Student: The target is bacterial citrate (Pro-3S)-lyase: MRPVRSMLYVPGNSPGMLQHCATFGADSVLLDLEDAVALSEKDAARDLVCEMLKVLDFGSVVVTVRVNGADTEFFQEDLRAVVPLRPHAVRIPKCSSPEDVILADRLMGRIEEEHGLPVGSVRIHAMLETARGVVNALEIGRSSPRVEALTLGGQDLTADMGVSKTREGWELFVARSQVALAARSLGLQALDTVWADVDDHQGLYEEARRVVGLGFTGKAAIHPSQIEWIHRAFVPELSEVERARRIVDAACRAHAEGKGVVSVDGRMVDAPVVRRAENTLRLWEMGEVEGL

The starting minibinder is: LRYLLDDDDDDDDNDEESIRLIEQVDRINDGEIDDLEDILDILRTVFERFRHNPRVLRTLIIYILWGIMRVLRRQERAAR

Backbone model:
Amino acid sequence: MRPVRSMLYVPGNSPGMLQHCATFGADSVLLDLEDAVALSEKDAARDLVCEMLKVLDFGSVVVTVRVNGADTEFFQEDLRAVVPLRPHAVRIPKCSSPEDVILADRLMGRIEEEHGLPVGSVRIHAMLETARGVVNALEIGRSSPRVEALTLGGQDLTADMGVSKTREGWELFVARSQVALAARSLGLQALDTVWADVDDHQGLYEEARRVVGLGFTGKAAIHPSQIEWIHRAFVPELSEVERARRIVDAACRAHAEGKGVVSVDGRMVDAPVVRRAENTLRLWEMGEVEGL
Amino acid sequence: LRYLLDDDDDDDDNDEESIRLIEQVDRINDGEIDDLEDILDILRTVFERFRHNPRVLRTLIIYILWGIMRVLRRQERAAR
Repeated sequence: MRPVRSMLYVPGNSPGMLQHCATFGADSVLLDLEDAVALSEKDAARDLVCEMLKVLDFGSVVVTVRVNGADTEFFQEDLRAVVPLRPHAVRIPKCSSPEDVILADRLMGRIEEEHGLPVGSVRIHAMLETARGVVNALEIGRSSPRVEALTLGGQDLTADMGVSKTREGWELFVARSQVALAARSLGLQALDTVWADVDDHQGLYEEARRVVGLGFTGKAAIHPSQIEWIHRAFVPELSEVERARRIVDAACRAHAEGKGVVSVDGRMVDAPVVRRAENTLRLWEMGEVEGL
Repeated sequence: LRYLLDDDDDDDDNDEESIRLIEQVDRINDGEIDDLEDILDILRTVFERFRHNPRVLRTLIIYILWGIMRVLRRQERAAR
């Protein structure tokens, strides 16, 4: 699977951003019907996003739609309109328990059946933005086979915890670590929260480097100018790239020779080690193509 | 939307009529023009004016479509 280092937030009520969202170099886009859209526009924004899903060519860009939460009157209609159009995933906001995911999973399954789609065709990104949701991250992540990512909503989370966001991000360290552990233990993506100061690219880069070090696989962008800096944070160290090449080369030679188990630098090389090495090489290649 | 005229080598798209139409589409998006018949009249005029410039036409149609969607949903909510 191709790495998703960046997810560009795109307001569902913005024809200009929607029309061009796949051209800014992000690995994925989040078409947002939730917080980016005023209450009075949520139904029309649904219509606009659905028409854009039908007519735009997103190319290789992964498309996710954030629907309104189950506590709103828009939840069911958002899913009924969006799921048949087969975005890669829907993002479910404010997941605090596995029941929040199970509710969406069941409705999506009925919609898929009604439209002749295989059940599970559309994936789920579960957004964790309450203290309860972070504490339940593992249970949320394993609550449905549709779940492929756990995403952190830092602004709402800090409000829920009664703390202030800082540049150093100490207030989010435990939450980030718990989300990353839960996601990585289940083989899911871990997507970090936005960096709100669009003009502070250095702060964005520093935060992105920190969350890469915690095991996050991607980070949200709220402006196209942030994409390059997020991608720079994911460029692997050269020594990691060199080791990954040795691991992949050894695995390829062993496969060609019919060997089952391979050792590199005195360590066993199995399928998870090879997949990690392949991912490192892919990240390196993507950075080279982008001149990072 | 005025920027759509900046990339056009044909001066016909930069005349006063084209600028006025672009401004009307902006007013649709600002909510200042919200009568469906007025919006549809603007759509017809935009199509006739820009039919030979597909990049500009496509963008303007999408913004007008957004305006229409908002009007129709408002009417639906009012009808219950």

All structures and effects here are computed predictions, judged at the interface, rather than measurements.

What happens when binder methionine 69 goes to leucine and leucine 72 to glutamine?

Tutor: Met69 lies against the target's Asp47, Leu48 and Glu51, while Leu72 makes no lasting contact. Predicted binding is stronger, so this mutant becomes the template. Leu69 keeps Asp47 and Leu48, the binder's Leu65 takes up Glu51, and Gln72 stays clear. A branched side chain may fit better at 69, but neither substitution is tested alone.

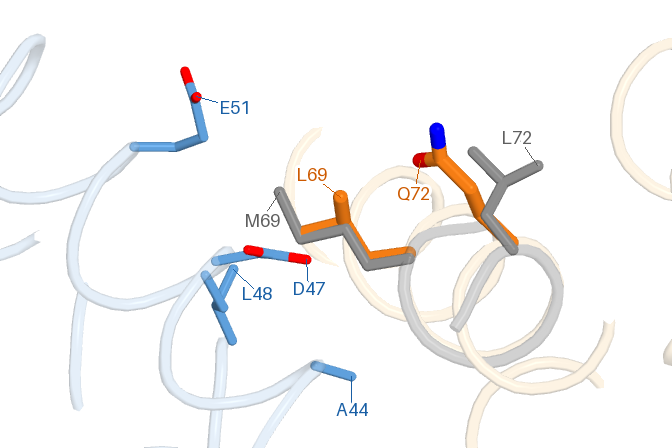
Methionine 69 to leucine and leucine 72 to glutamine near target Ala44, Asp47, Leu48 and Glu51, with old side chains gray, new ones orange and target residues blue. The close-ups each come from a single predicted structure, whose polar contacts are dashed; some don't hold up in repeat predictions, and the text doesn't count them.

Student: What about isoleucine 62 to valine with tyrosine 63 to arginine?

Tutor: Ile62 touches target Pro15, Gln19 and Met52. Tyr63 covers Pro15 and Gly16, hydrogen bonding to the latter's backbone. The predicted effect is negative. Val62 keeps the same partners, but Arg63 reaches only Pro15. Losing a flat ring over the exposed glycine backbone could explain it, as could valine's smaller bulk.

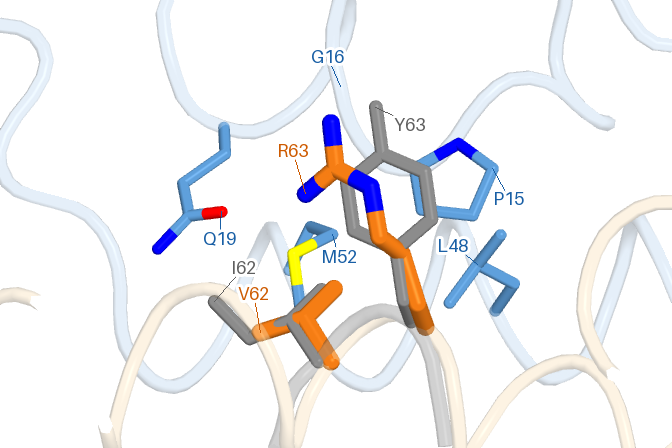
Isoleucine 62 to valine and tyrosine 63 to arginine, with target Pro15, Gly16, Gln19, Leu48 and Met52.

Student: And threonine 59 to serine?

Tutor: Thr59 hydrogen bonds to target Gln19. The modelled interaction gets stronger, and Ser59 joins the template. Its hydroxyl keeps that bond, while the binder's Arg70 gains contact with target Glu41 and Tyr63 loses its backbone bond. Dropping the methyl group may let the helix settle differently.

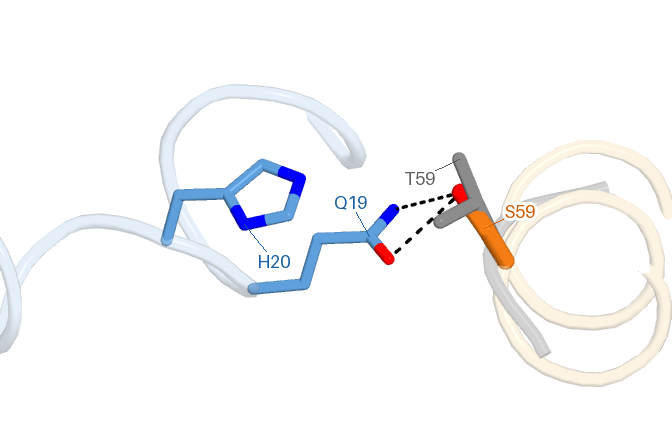
Threonine 59 to serine beside target Gln19 and His20.

Student: How does leucine 65 to phenylalanine with arginine 70 to glutamate fare?

Tutor: Leu65 rests on target Glu51, and Arg70 on Glu41. Predicted binding is much weaker, and the binder can no longer be placed reliably. Glu70 might repel Glu41, or Phe65 might crowd the interface; the two cannot be separated.

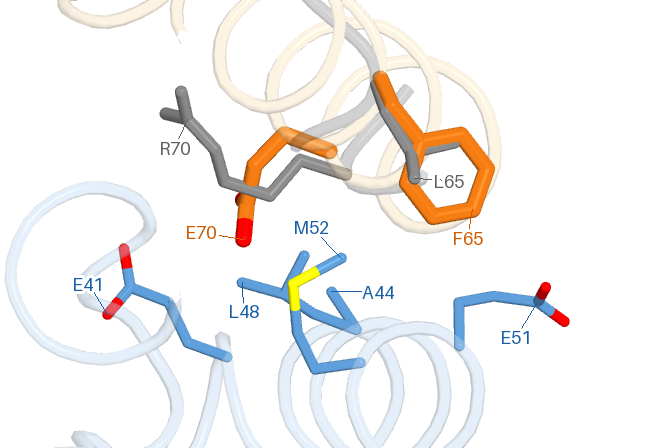
Leucine 65 to phenylalanine and arginine 70 to glutamate, with target Glu41, Ala44, Leu48, Glu51 and Met52.

Student: What of binder aspartate 26 to glutamate and aspartate 41 to alanine?

Tutor: These sit on the second and third helices, without steady target contacts. Predicted binding is about the same. The replacements also stay off the target, and the template stands.

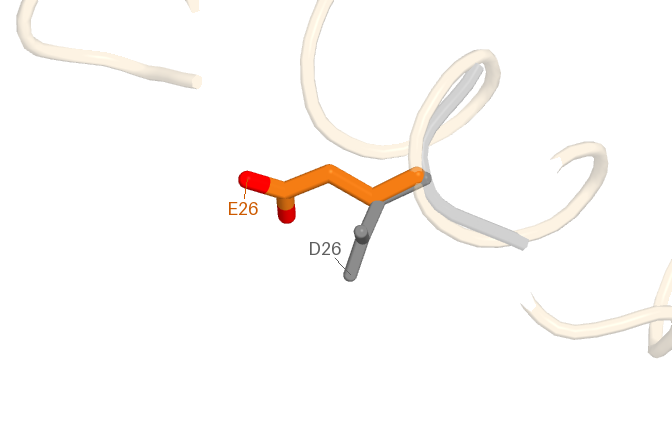
Aspartate 26 to glutamate, with no target residue close enough to show.

Student: And aspartate 35 to threonine?

Tutor: Asp35 is in a binder loop, outside the interface. The predicted effect is neutral. Thr35 does not engage the target either, so the lost charge probably matters little.

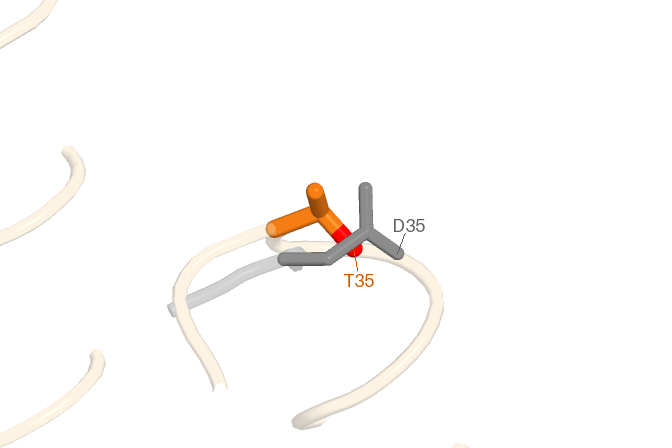
Aspartate 35 to threonine, with no target residue in range.

Student: What about asparagine 29 to aspartate with threonine 45 to arginine?

Tutor: Asn29 only grazes target Pro15, and Thr45 has no regular partner. The modelled interaction is essentially unchanged. Asp29 remains at the fringe, and Arg45 finds nothing on the target to pair with.

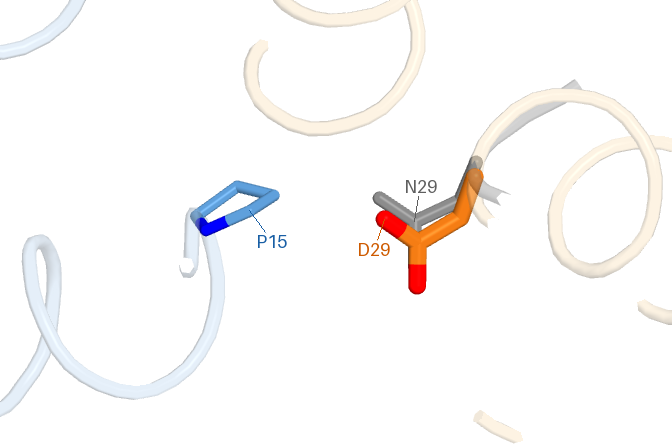
Asparagine 29 to aspartate near target Pro15.

Student: Suppose leucine 65 goes to isoleucine and arginine 73 to lysine?

Tutor: Leu65 meets target Glu51. Arg73 lies along Asp43 and Ala44 and forms a salt bridge with Asp47, close to the target's like-charged Arg46. Predicted binding is weaker. Lys73 keeps the bridge and avoids Arg46, but Ile65 loses Glu51, and the binder's Arg70 leaves Glu41. Isoleucine's branching near the backbone may hamper its reach, though lysine could also contribute.

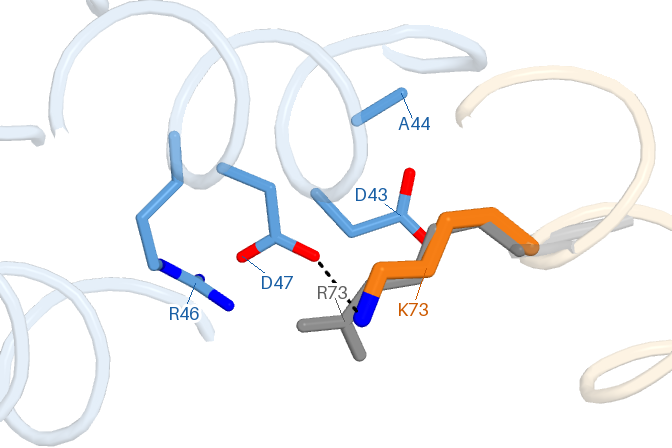
Arginine 73 to lysine among target Asp43, Ala44, Arg46 and Asp47.

Student: What does tryptophan 66 to serine do?

Tutor: Trp66 spreads across target Asn13, Pro15, Glu41, Ala44, Ala45 and Leu48. The predicted effect is strongly negative. Ser66 retains only Pro15 and Leu48. The broad indole ring probably anchors the binder by burying this largely nonpolar patch, which a small polar side chain cannot fill.

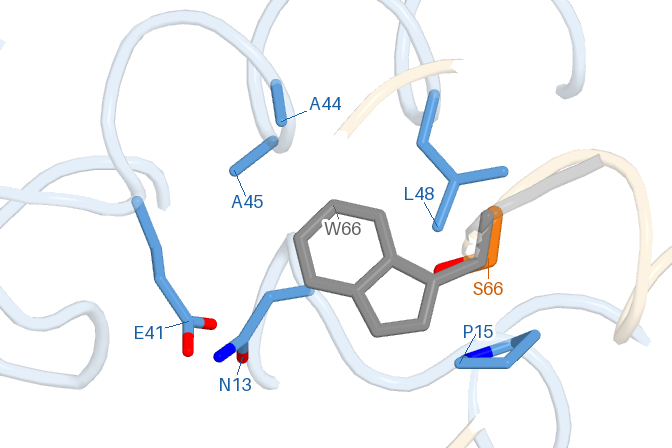
Tryptophan 66 to serine, with target Asn13, Pro15, Glu41, Ala44, Ala45 and Leu48.

Student: And asparagine 29 to aspartate alone?

Tutor: The template's Asn29 just brushes target Pro15. Predicted binding holds level. Asp29 makes the same glancing contact, suggesting that this edge is indifferent to the charge.

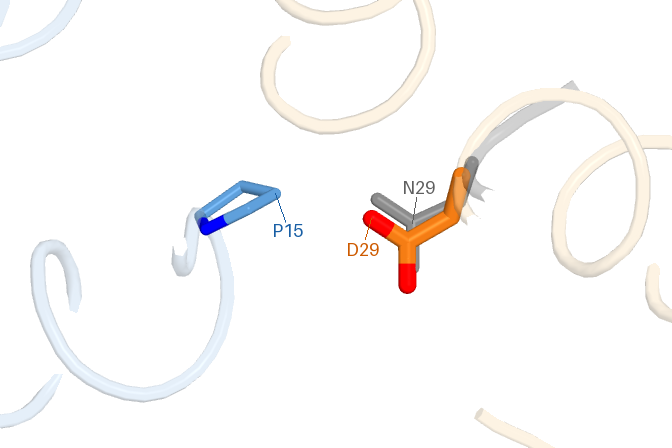
Asparagine 29 to aspartate beside target Pro15.

Student: How about tyrosine 63 to phenylalanine with leucine 69 to isoleucine?

Tutor: Tyr63 covers target Pro15 and Gly16, and Leu69 touches Asp47 and Leu48. The modelled interaction stays about the same. Phe63 keeps both partners, hinting that the ring matters more than the hydroxyl. Ile69 adds Ala44, while the binder's Trp66 and Arg70 lose Glu41, so gains and losses may cancel.

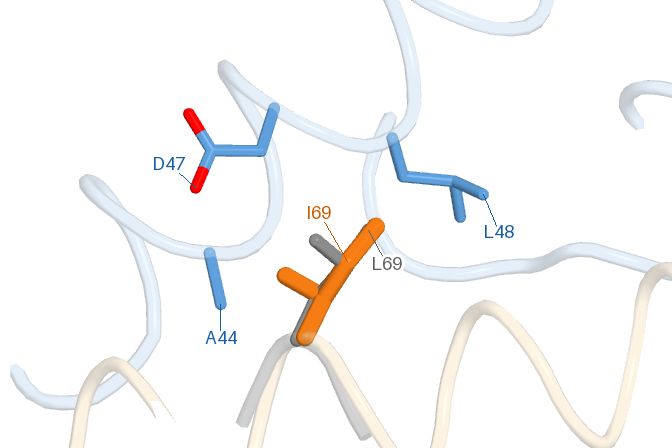
Leucine 69 to isoleucine near target Ala44, Asp47 and Leu48.

Student: What about serine 59 to aspartate?

Tutor: Ser59 hydrogen bonds to target Gln19. The modelled interaction gets weaker. Asp59 bonds to His20 instead, apparently a poor trade. Serine and threonine both hold Gln19, so a neutral hydroxyl seems to suit this spot better than a carboxylate.

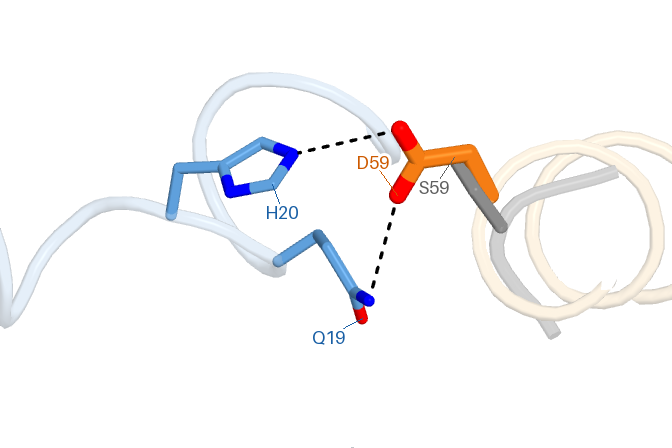
Serine 59 to aspartate beside target Gln19 and His20.

Student: And isoleucine 62 to histidine?

Tutor: Ile62 nestles among target Pro15, Gln19 and Met52. Predicted binding is weaker. His62 still meets Met52 and gains a hydrogen bond to Gln19, but lets go of Pro15. The new bond probably cannot repay the lost nonpolar packing.

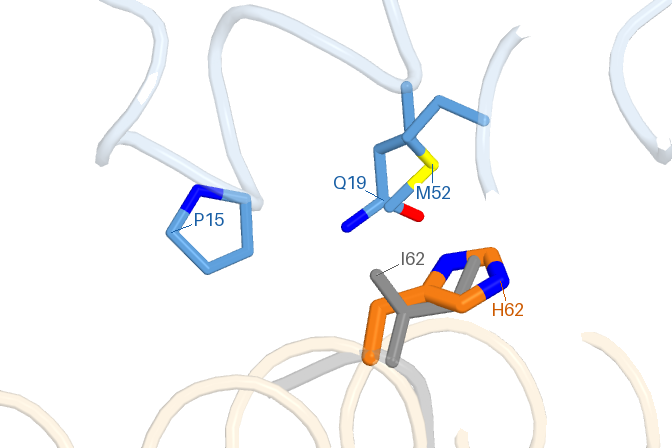
Isoleucine 62 to histidine among target Pro15, Gln19 and Met52.

Student: What comes of aspartate 8 to serine?

Tutor: Asp8 lies in an acidic binder loop with no persistent target contact. The predicted effect is negligible, presumably because Ser8 also stays out of the interface.

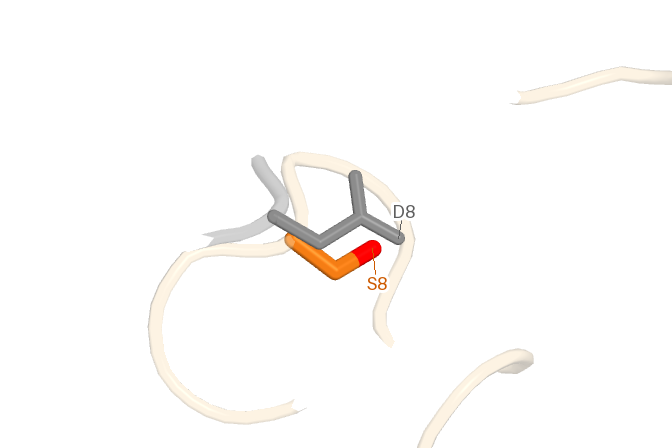
Aspartate 8 to serine, with no target residue near enough to draw.

Student: How about binder leucine 43 to arginine with glutamine 75 to methionine?

Tutor: Neither original residue steadily touches the target. The predicted effect is positive, making this mutant the template. Neither replacement engages the target, and the binder's Arg70 loses Glu41, so the contacts do not explain the gain.

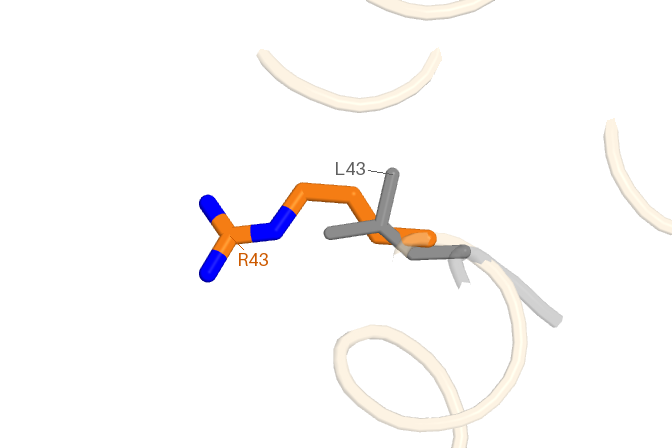
Leucine 43 to arginine, with no target residue close enough to appear.

Student: And arginine 58 to lysine?

Tutor: In this template, Arg58 hydrogen bonds to the backbone of target Val55. Predicted binding is roughly unchanged. Lys58 merely skims Val55 and Leu56, suggesting that the bond contributes little. The template keeps arginine.

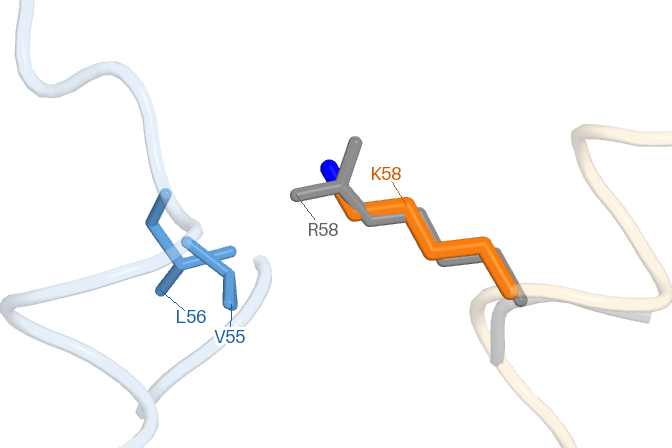
Arginine 58 to lysine near target Val55 and Leu56.

Student: Which design comes out best?

Tutor: The template carrying Arg43, Ser59, Leu69, Gln72 and Met75, whose predicted binding is much stronger than the starting design's: LRYLLDDDDDDDDNDEESIRLIEQVDRINDGEIDDLEDILDIRRTVFERFRHNPRVLRSLIIYILWGILRVQRRMERAAR

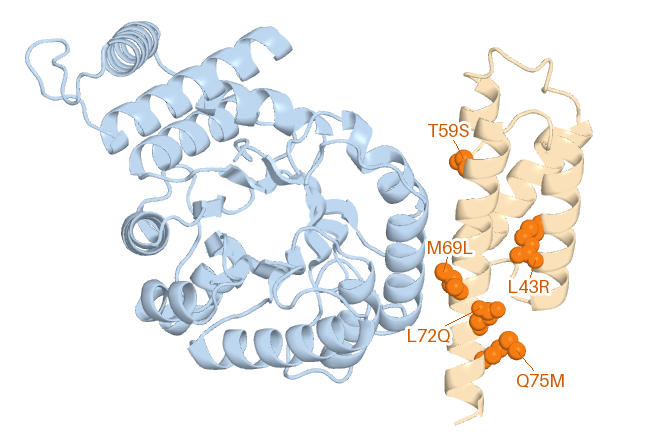
The final complex, with the target pale blue, the binder pale orange and substituted side chains as orange spheres.

Student: What does this target want from a binder?

Tutor: The predictions favor an interface carried by the binder's fourth helix, with Trp66 filling the patch around target Pro15, Ala44, Ala45 and Leu48. Around it they favor nonpolar Ile62 against Pro15 and Met52, an aromatic ring at 63 over Gly16, Leu65 against Glu51, and leucine or isoleucine at 69 against Leu48. A small hydroxyl at 59 suits Gln19. The binder's Arg73 and Arg77 pair with target Asp47 and Asp43, though Arg77 is never varied.

They disfavor shrinking Trp66 to serine, histidine at 62 and aspartate at 59. Arginine at 63, glutamate at 70, lysine at 73, valine at 62, and phenylalanine or isoleucine at 65 warrant caution, although each appears only in a double mutant.